Mutational analysis of a minibinder against a Bacteroidota acylphosphatase

The starting design was a helical minibinder of 84 residues that lay against a helix and the neighbouring loops of an acylphosphatase from Bacteroidota.

Target sequence: MRKSFNIIVAGKVQGVWFRSSTLRKASDLTIVGWVRNCENGNVEIHAEGEEMDLELFVEWCKVGPELARVDDITVSEAKEVRCDDFLIANKSIG

Starting binder sequence: SEEKVKQIFVLAIMDILAKYYKAIAKIMKKLEKLSIKDLFKILVELVKKGIEIPELLKKIMKGFYEKNPELLKGIPFSEKDLEQ

A model of the two together, with the target as the first chain:
Amino acid sequence: MRKSFNIIVAGKVQGVWFRSSTLRKASDLTIVGWVRNCENGNVEIHAEGEEMDLELFVEWCKVGPELARVDDITVSEAKEVRCDDFLIANKSIG
Amino acid sequence: SEEKVKQIFVLAIMDILAKYYKAIAKIMKKLEKLSIKDLFKILVELVKKGIEIPELLKKIMKGFYEKNPELLKGIPFSEKDLEQ
């Protein structure tokens, strides 16, 4: 069953290649969506995929890449927008 | 290890490219097929074009260059290239 999540990651999560690492992990799990750096220092992720793959993806987000320190995550259901791929988004993405 | 350094180079190039292009998984997969020498060459080209790179990446590039002089022979790179 496909689901869509919004994931907010807090901690030392910018400047540690979190976005690129998220792209790699999403690709491995056939997750589509996007990841961006927030102005408040958080990382925000929109993720769409099969429920079991999304559960693995969320567990990865709790750890992040080696250089990150993830202090907390917030996962909420999101509206599916049927993304075609997984993108690293800039601050100016809508 | 060399594999960790290669993975860092791929991640760093993707992060840099995201400033100018939409970064997608297809591009990352192509980068992952390159040799670590080719990835290092890409980073050197970005630095020479004046693209700012993080201090941590500078340290990793310097350390890799110092440890692998024969592998990287012929690449036009010096520590002065990183002083920007």

All structures and binding effects were computed, and none was measured. Binder helix 1 placed Ile8, Leu11, Ala12 and Asp15 against target Trp17, which Leu56 and Leu57 of binder helix 4 also touched. Binder Lys4, Asp15 and Glu32 formed salt bridges with target Glu66, Arg19 and Arg24, respectively. Binder Ala18 and the following loop met target Asp85, Leu87 and Ile88, while Met28 of binder helix 2 rested on target Ser20, Leu23 and Arg24. Each mutant was made from and compared with the template, meaning the best binder up to that point.

When V10Q, A12S and K26L were introduced together, predicted binding weakened sharply. In the template, Ala12 had packed against target Trp17, Val10 had only grazed target Arg24, and Lys26 had made no lasting contact. The mutant could not be placed reliably on the target. A hydroxyl beside the indole ring may have been unfavorable, but the three effects were not separable.

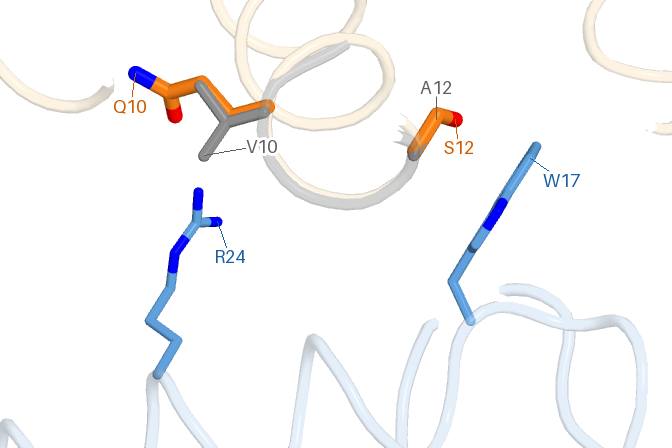
V10Q and A12S overlaid on the template's pose near target Trp17 and Arg24, with old side chains in gray, new ones in orange and target residues in blue. Dashes in these pictures mark polar contacts in a single prediction; a bond that most other predictions lack is treated as absent in the text.

According to the prediction, the K4I/M14Q mutant bound far worse than the template. Its position on the target was uncertain. Isoleucine could not keep the salt bridge from binder Lys4 to target Glu66, and glutamine replaced a methionine that had lightly touched target Ser20, Leu23 and Ile88. Met14 may also have supported the binder's own fold, which these contacts would not reveal.

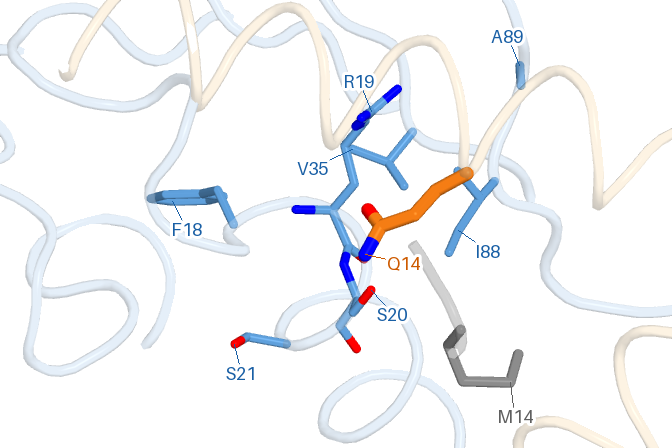
M14Q overlaid on the template's pose near target Arg19, Ser20 and Ile88.

In the presence of L11E and L56D, modelled binding appeared greatly diminished. Both binder leucines had packed against target Trp17, and Leu11 had also reached target Ser20 and Arg24. No dependable complex emerged, plausibly because carboxylates are costly to bury against an aromatic ring.

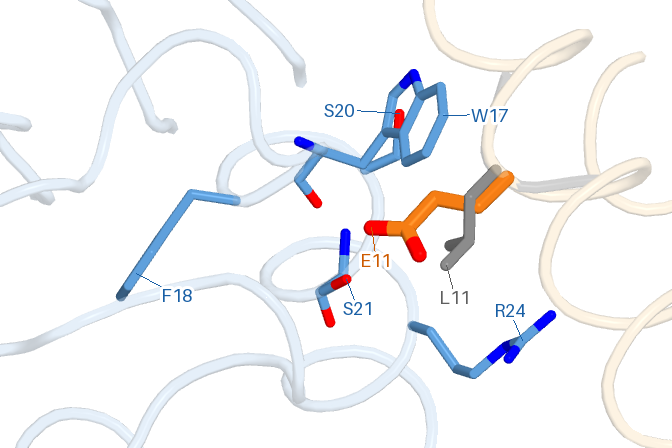
L11E overlaid on the template's pose near target Trp17, Ser20 and Arg24.

The D15G/A18H/K19Q mutant performed far worse than the template in the prediction. It found no well-defined binding position. Glycine removed the binder side chain that had paired with target Arg19, and probably destabilized helix 1. Histidine added bulk where Ala18 had met target Ile88, whereas binder Lys19 had merely brushed target Asn90.

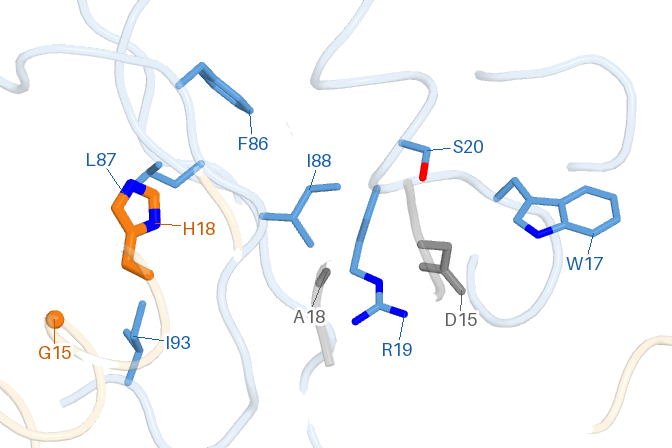
A18H and D15G overlaid on the template's pose near target Trp17, Arg19, Ser20 and Ile88.

When L11F, I24T and L56Q were introduced, predicted binding improved. Binder Phe11 kept the leucine's contacts with target Trp17, Ser20 and Arg24 and extended to Ser21, suggesting that a broad ring suited this surface. In the binder loop, Thr24 exchanged packing on target Asp85 and Leu87 for a hydrogen bond to Asp85. Binder Gln56 and Leu57 both came away from target Trp17, but binder Ala25 gained packing on target Leu23 and a backbone hydrogen bond with Phe86. No single mutation could be credited, and all three entered the template.

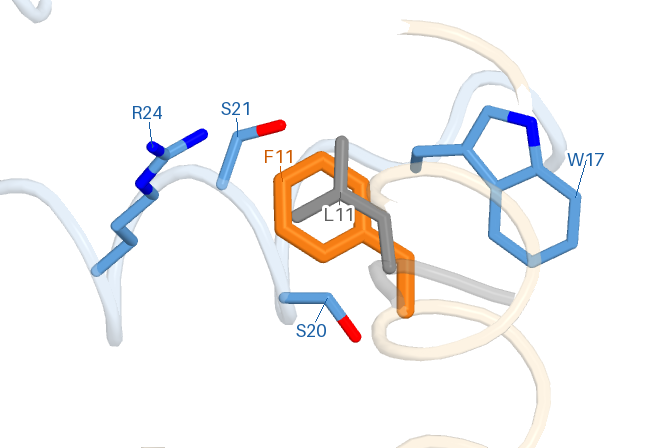
L11F beside target Trp17, Ser20, Ser21 and Arg24.

According to the prediction, the K4R/A23P/K29S mutant bound worse than this new template. Binder Arg4 preserved the salt bridge to target Glu66, and Pro23 preserved both the packing and the backbone hydrogen bond with target Ile88. Ser29 lost the lysine's faint contact with target Ser27, and binder Ala25 slipped off target Leu23. Proline may have constrained the loop leading into helix 2, although these modest changes did not clearly explain the decline.

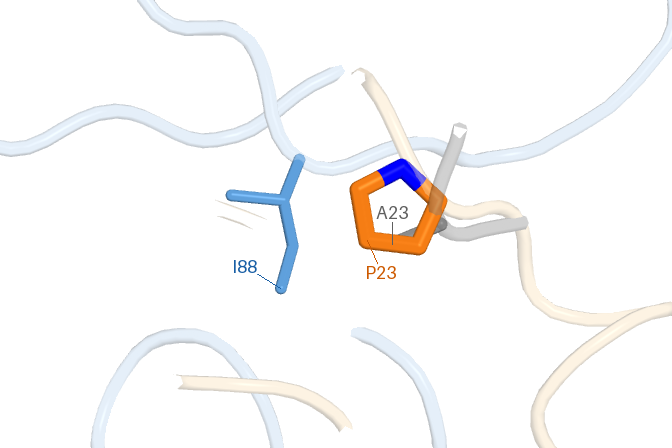
A23P beside target Ile88.

With Q7W and K29R, modelled binding appeared enhanced. Both binder positions had previously made only glancing contact. Trp7 now packed on target Arg24, a common arrangement for an indole and an arginine. Arg29 formed hydrogen bonds to target Ser27 and the Arg24 backbone, as well as a salt bridge to target Asp28. These gains apparently outweighed losses that included the salt bridge from binder Glu32 to target Arg24, and both mutations were carried forward.

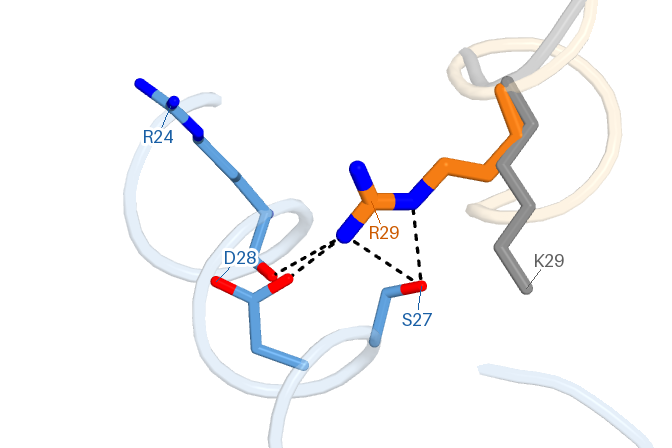
K29R beside target Arg24, Ser27 and Asp28.

The D15S/A18L mutant was predicted to perform worse than the template. Binder Asp15 had packed on target Trp17 and hydrogen-bonded to Ser20, whereas the shorter serine scarcely reached Trp17. Leu18 still met target Ile88, but binder Ala12 and Ala25 lost their packing on target Trp17 and Leu23, respectively. Shortening residue 15 while enlarging residue 18 had now been unfavorable twice, and either change could have been responsible.

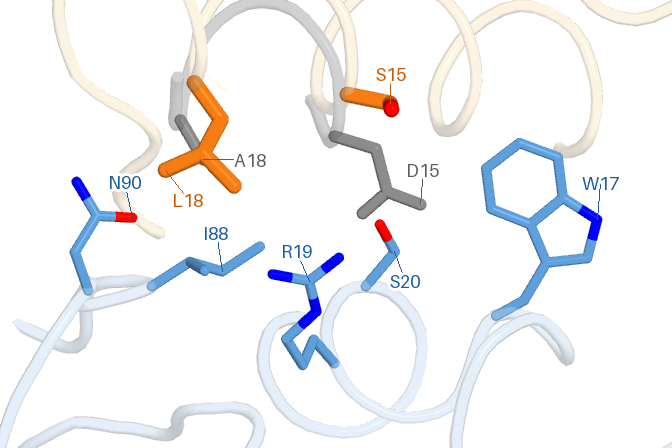
D15S and A18L among target Trp17, Arg19, Ser20 and Ile88.

When F11L, A12Y and A25E were introduced, predicted binding fell steeply. No reliable arrangement of the complex was obtained. Leucine at binder position 11 had been compatible with the starting pose, so suspicion fell more on the replaced alanines. Tyr12 may have crowded target Trp17, and Glu25 would have brought a charge against the nonpolar target Leu23.

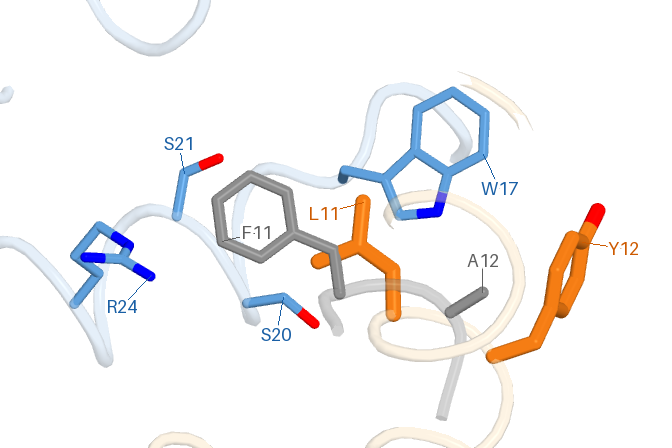
F11L and A12Y with target Trp17, Ser20, Ser21 and Arg24.

According to the prediction, the K4E/E79I mutant bound about as well as the template. The charge reversal removed the binder's salt bridge to target Glu66, while position 79, in binder helix 5, made no persistent contact before or after. The salt bridge therefore seemed dispensable in this background. Neither mutation was retained.

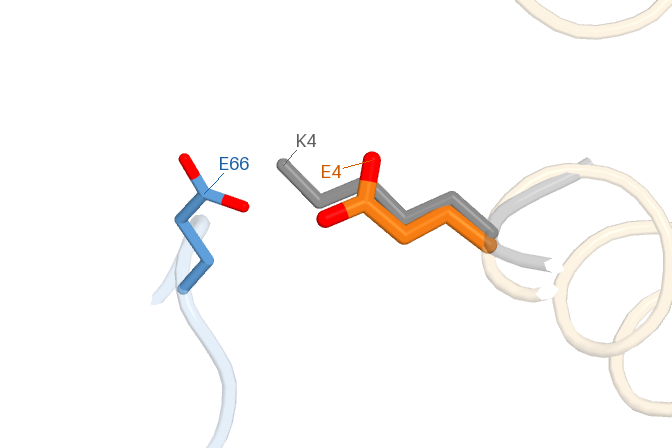
K4E and target Glu66.

With K4E and A12G, modelled binding appeared essentially unaffected. The bridge to target Glu66 was again lost. Binder Gly12 touched target Trp17 only faintly, but binder Leu57 regained its packing on that ring, perhaps compensating for the missing methyl group. The template was left unchanged.

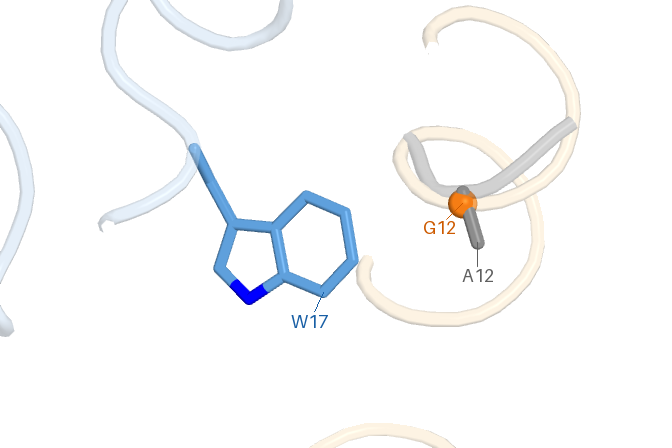
A12G beside target Trp17.

In the prediction, the M28Q/R29K mutant performed far worse than the template. Binder Gln28 still packed on target Leu23 and gained a hydrogen bond to the Ser20 backbone, but lost the methionine's contact with target Arg24. Binder Lys29 kept only the bond to target Ser27, and helix 1 lost contacts through Phe11 and Ala12. Since earlier templates had tolerated Lys29, the polar replacement of Met28 was a plausible contributor.

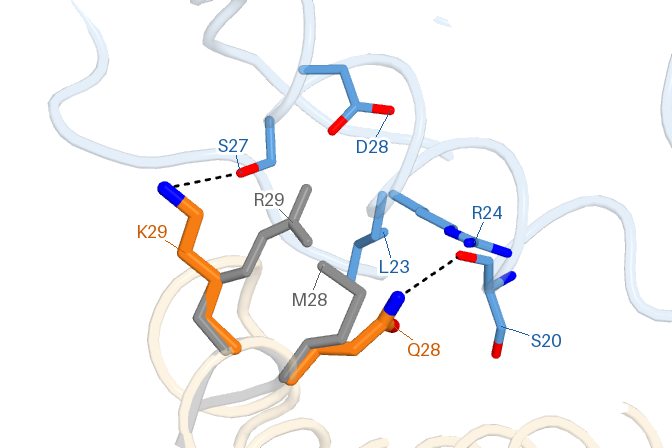
M28Q and R29K among target Ser20, Leu23, Arg24, Ser27 and Asp28.

When W7F, K22M and A25R were introduced, predicted binding weakened severely. The mutant adopted no trustworthy pose. Phenylalanine offered target Arg24 a smaller ring than binder Trp7 had, and Lys22 had made only marginal contact with target Leu87. Binder Arg25 put a long, charged side chain where alanine had fitted against target Leu23 and Phe86, and may have been the most disruptive change.

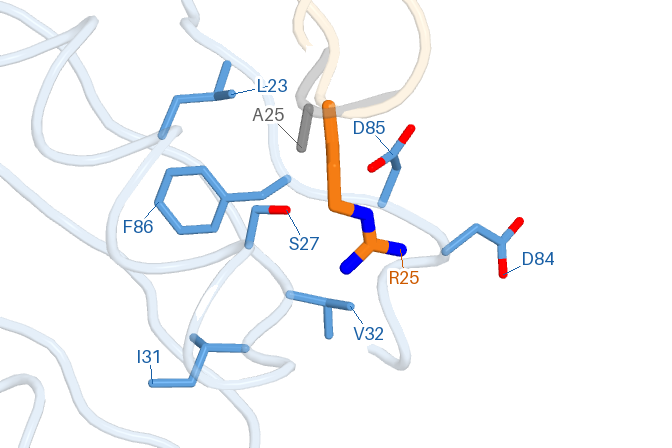
A25R with target Leu23, Ser27, Asp85 and Phe86.

According to the prediction, the A12L/M28A mutant bound much worse than the template. Binder Leu12 still packed on target Trp17, but Ala28 hardly reached target Leu23 and no longer met Arg24. As with glutamine, the result suggested that position 28 needed a long, nonpolar side chain, although the added bulk at position 12 may also have contributed.

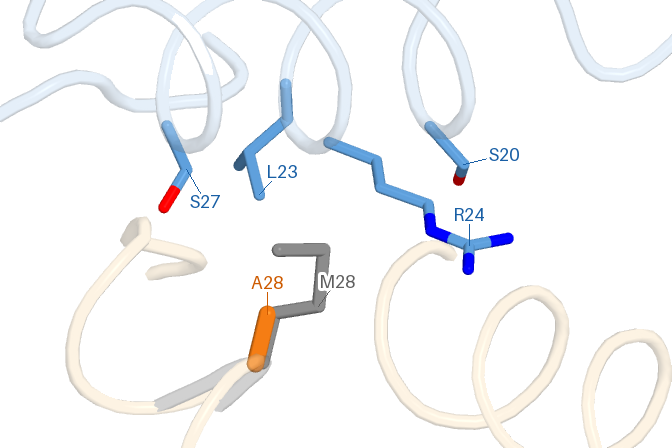
M28A beside target Ser20, Leu23, Arg24 and Ser27.

In the presence of A12W and A25L, modelled binding appeared strongly diminished. Binder Trp12 remained against target Trp17, and Leu25 added contacts with target Ser27, Asp85 and Phe86. However, binder Phe11 lost its packing on target Ser21 and its backbone hydrogen bond with Ser20, and Lys4 parted from target Glu66. The larger side chains probably pushed helix 1 out of position, so additional local contact brought no benefit.

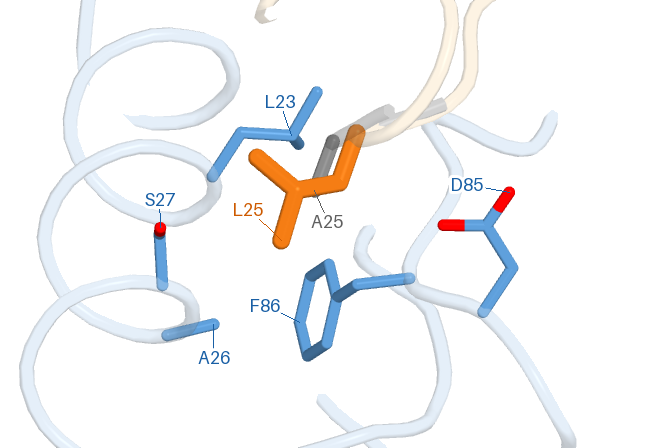
A25L among target Leu23, Ser27, Asp85 and Phe86.

The A12G/L57V mutant was predicted to perform better than the template. Binder Gly12 again made little contact with target Trp17, but Val57 packed on the ring where the template's leucine had not. Binder Pro54 also packed on it, and Gln56 formed a hydrogen bond to it, while Phe11 lost its backbone bond with target Ser20. The smaller residues may have let helix 4 close around the indole. Because A12G had brought no gain alongside K4E, the improvement might have depended on L57V or on the pairing. Both mutations were kept.

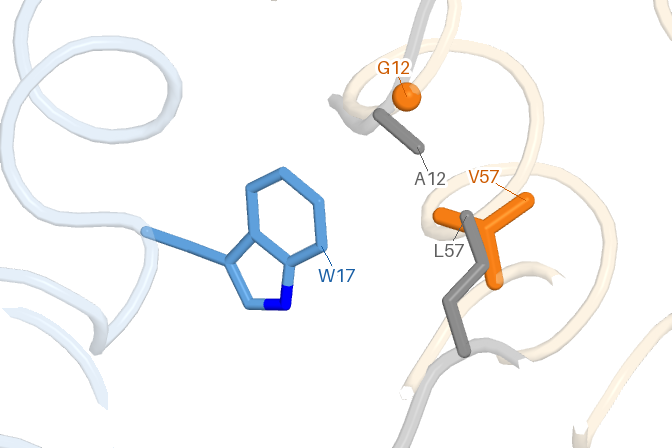
A12G and L57V around target Trp17.

This mutant was the best design overall and carried Q7W, L11F, A12G, I24T, K29R, L56Q and L57V. Its interface was modelled with confidence, and its predicted binding was far better than that of the starting design.

Final binder sequence: SEEKVKWIFVFGIMDILAKYYKATAKIMRKLEKLSIKDLFKILVELVKKGIEIPEQVKKIMKGFYEKNPELLKGIPFSEKDLEQ

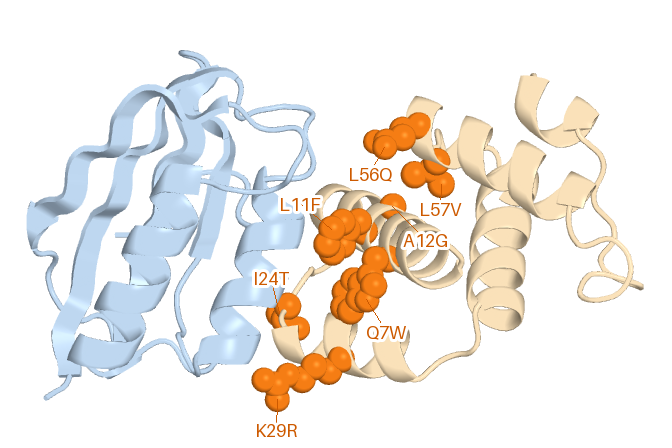
The whole final complex, with the target in pale blue, the binder in pale orange and side chains that differ from the start as orange spheres.

Taken together, the predictions favored a binder that enclosed target Trp17 with nonpolar Ile8, Phe11, Pro54 and Val57, a neutral hydrogen-bonding Gln56, and glycine or alanine at position 12. Binder Asp15 lay against the same ring and paired with target Arg19. Along the target helix, they favored aromatic binder residues at positions 7 and 11 against Arg24, methionine at 28 across Leu23 and Arg24, and arginine at 29 reaching Ser27. Against the target loop from Asp85 to Ile88, they favored alanines at binder positions 18, 23 and 25, with Thr24 bonding to Asp85 and the binder backbone pairing with Phe86 and Ile88. The salt bridge to target Glu66 appeared optional.

The predictions disfavored bulk at binder positions 12, 18 and 25, acidic residues at 11 and 56, shortening of Asp15, and a small or polar replacement for Met28. Because every mutant combined several changes, these preferences remained inferences.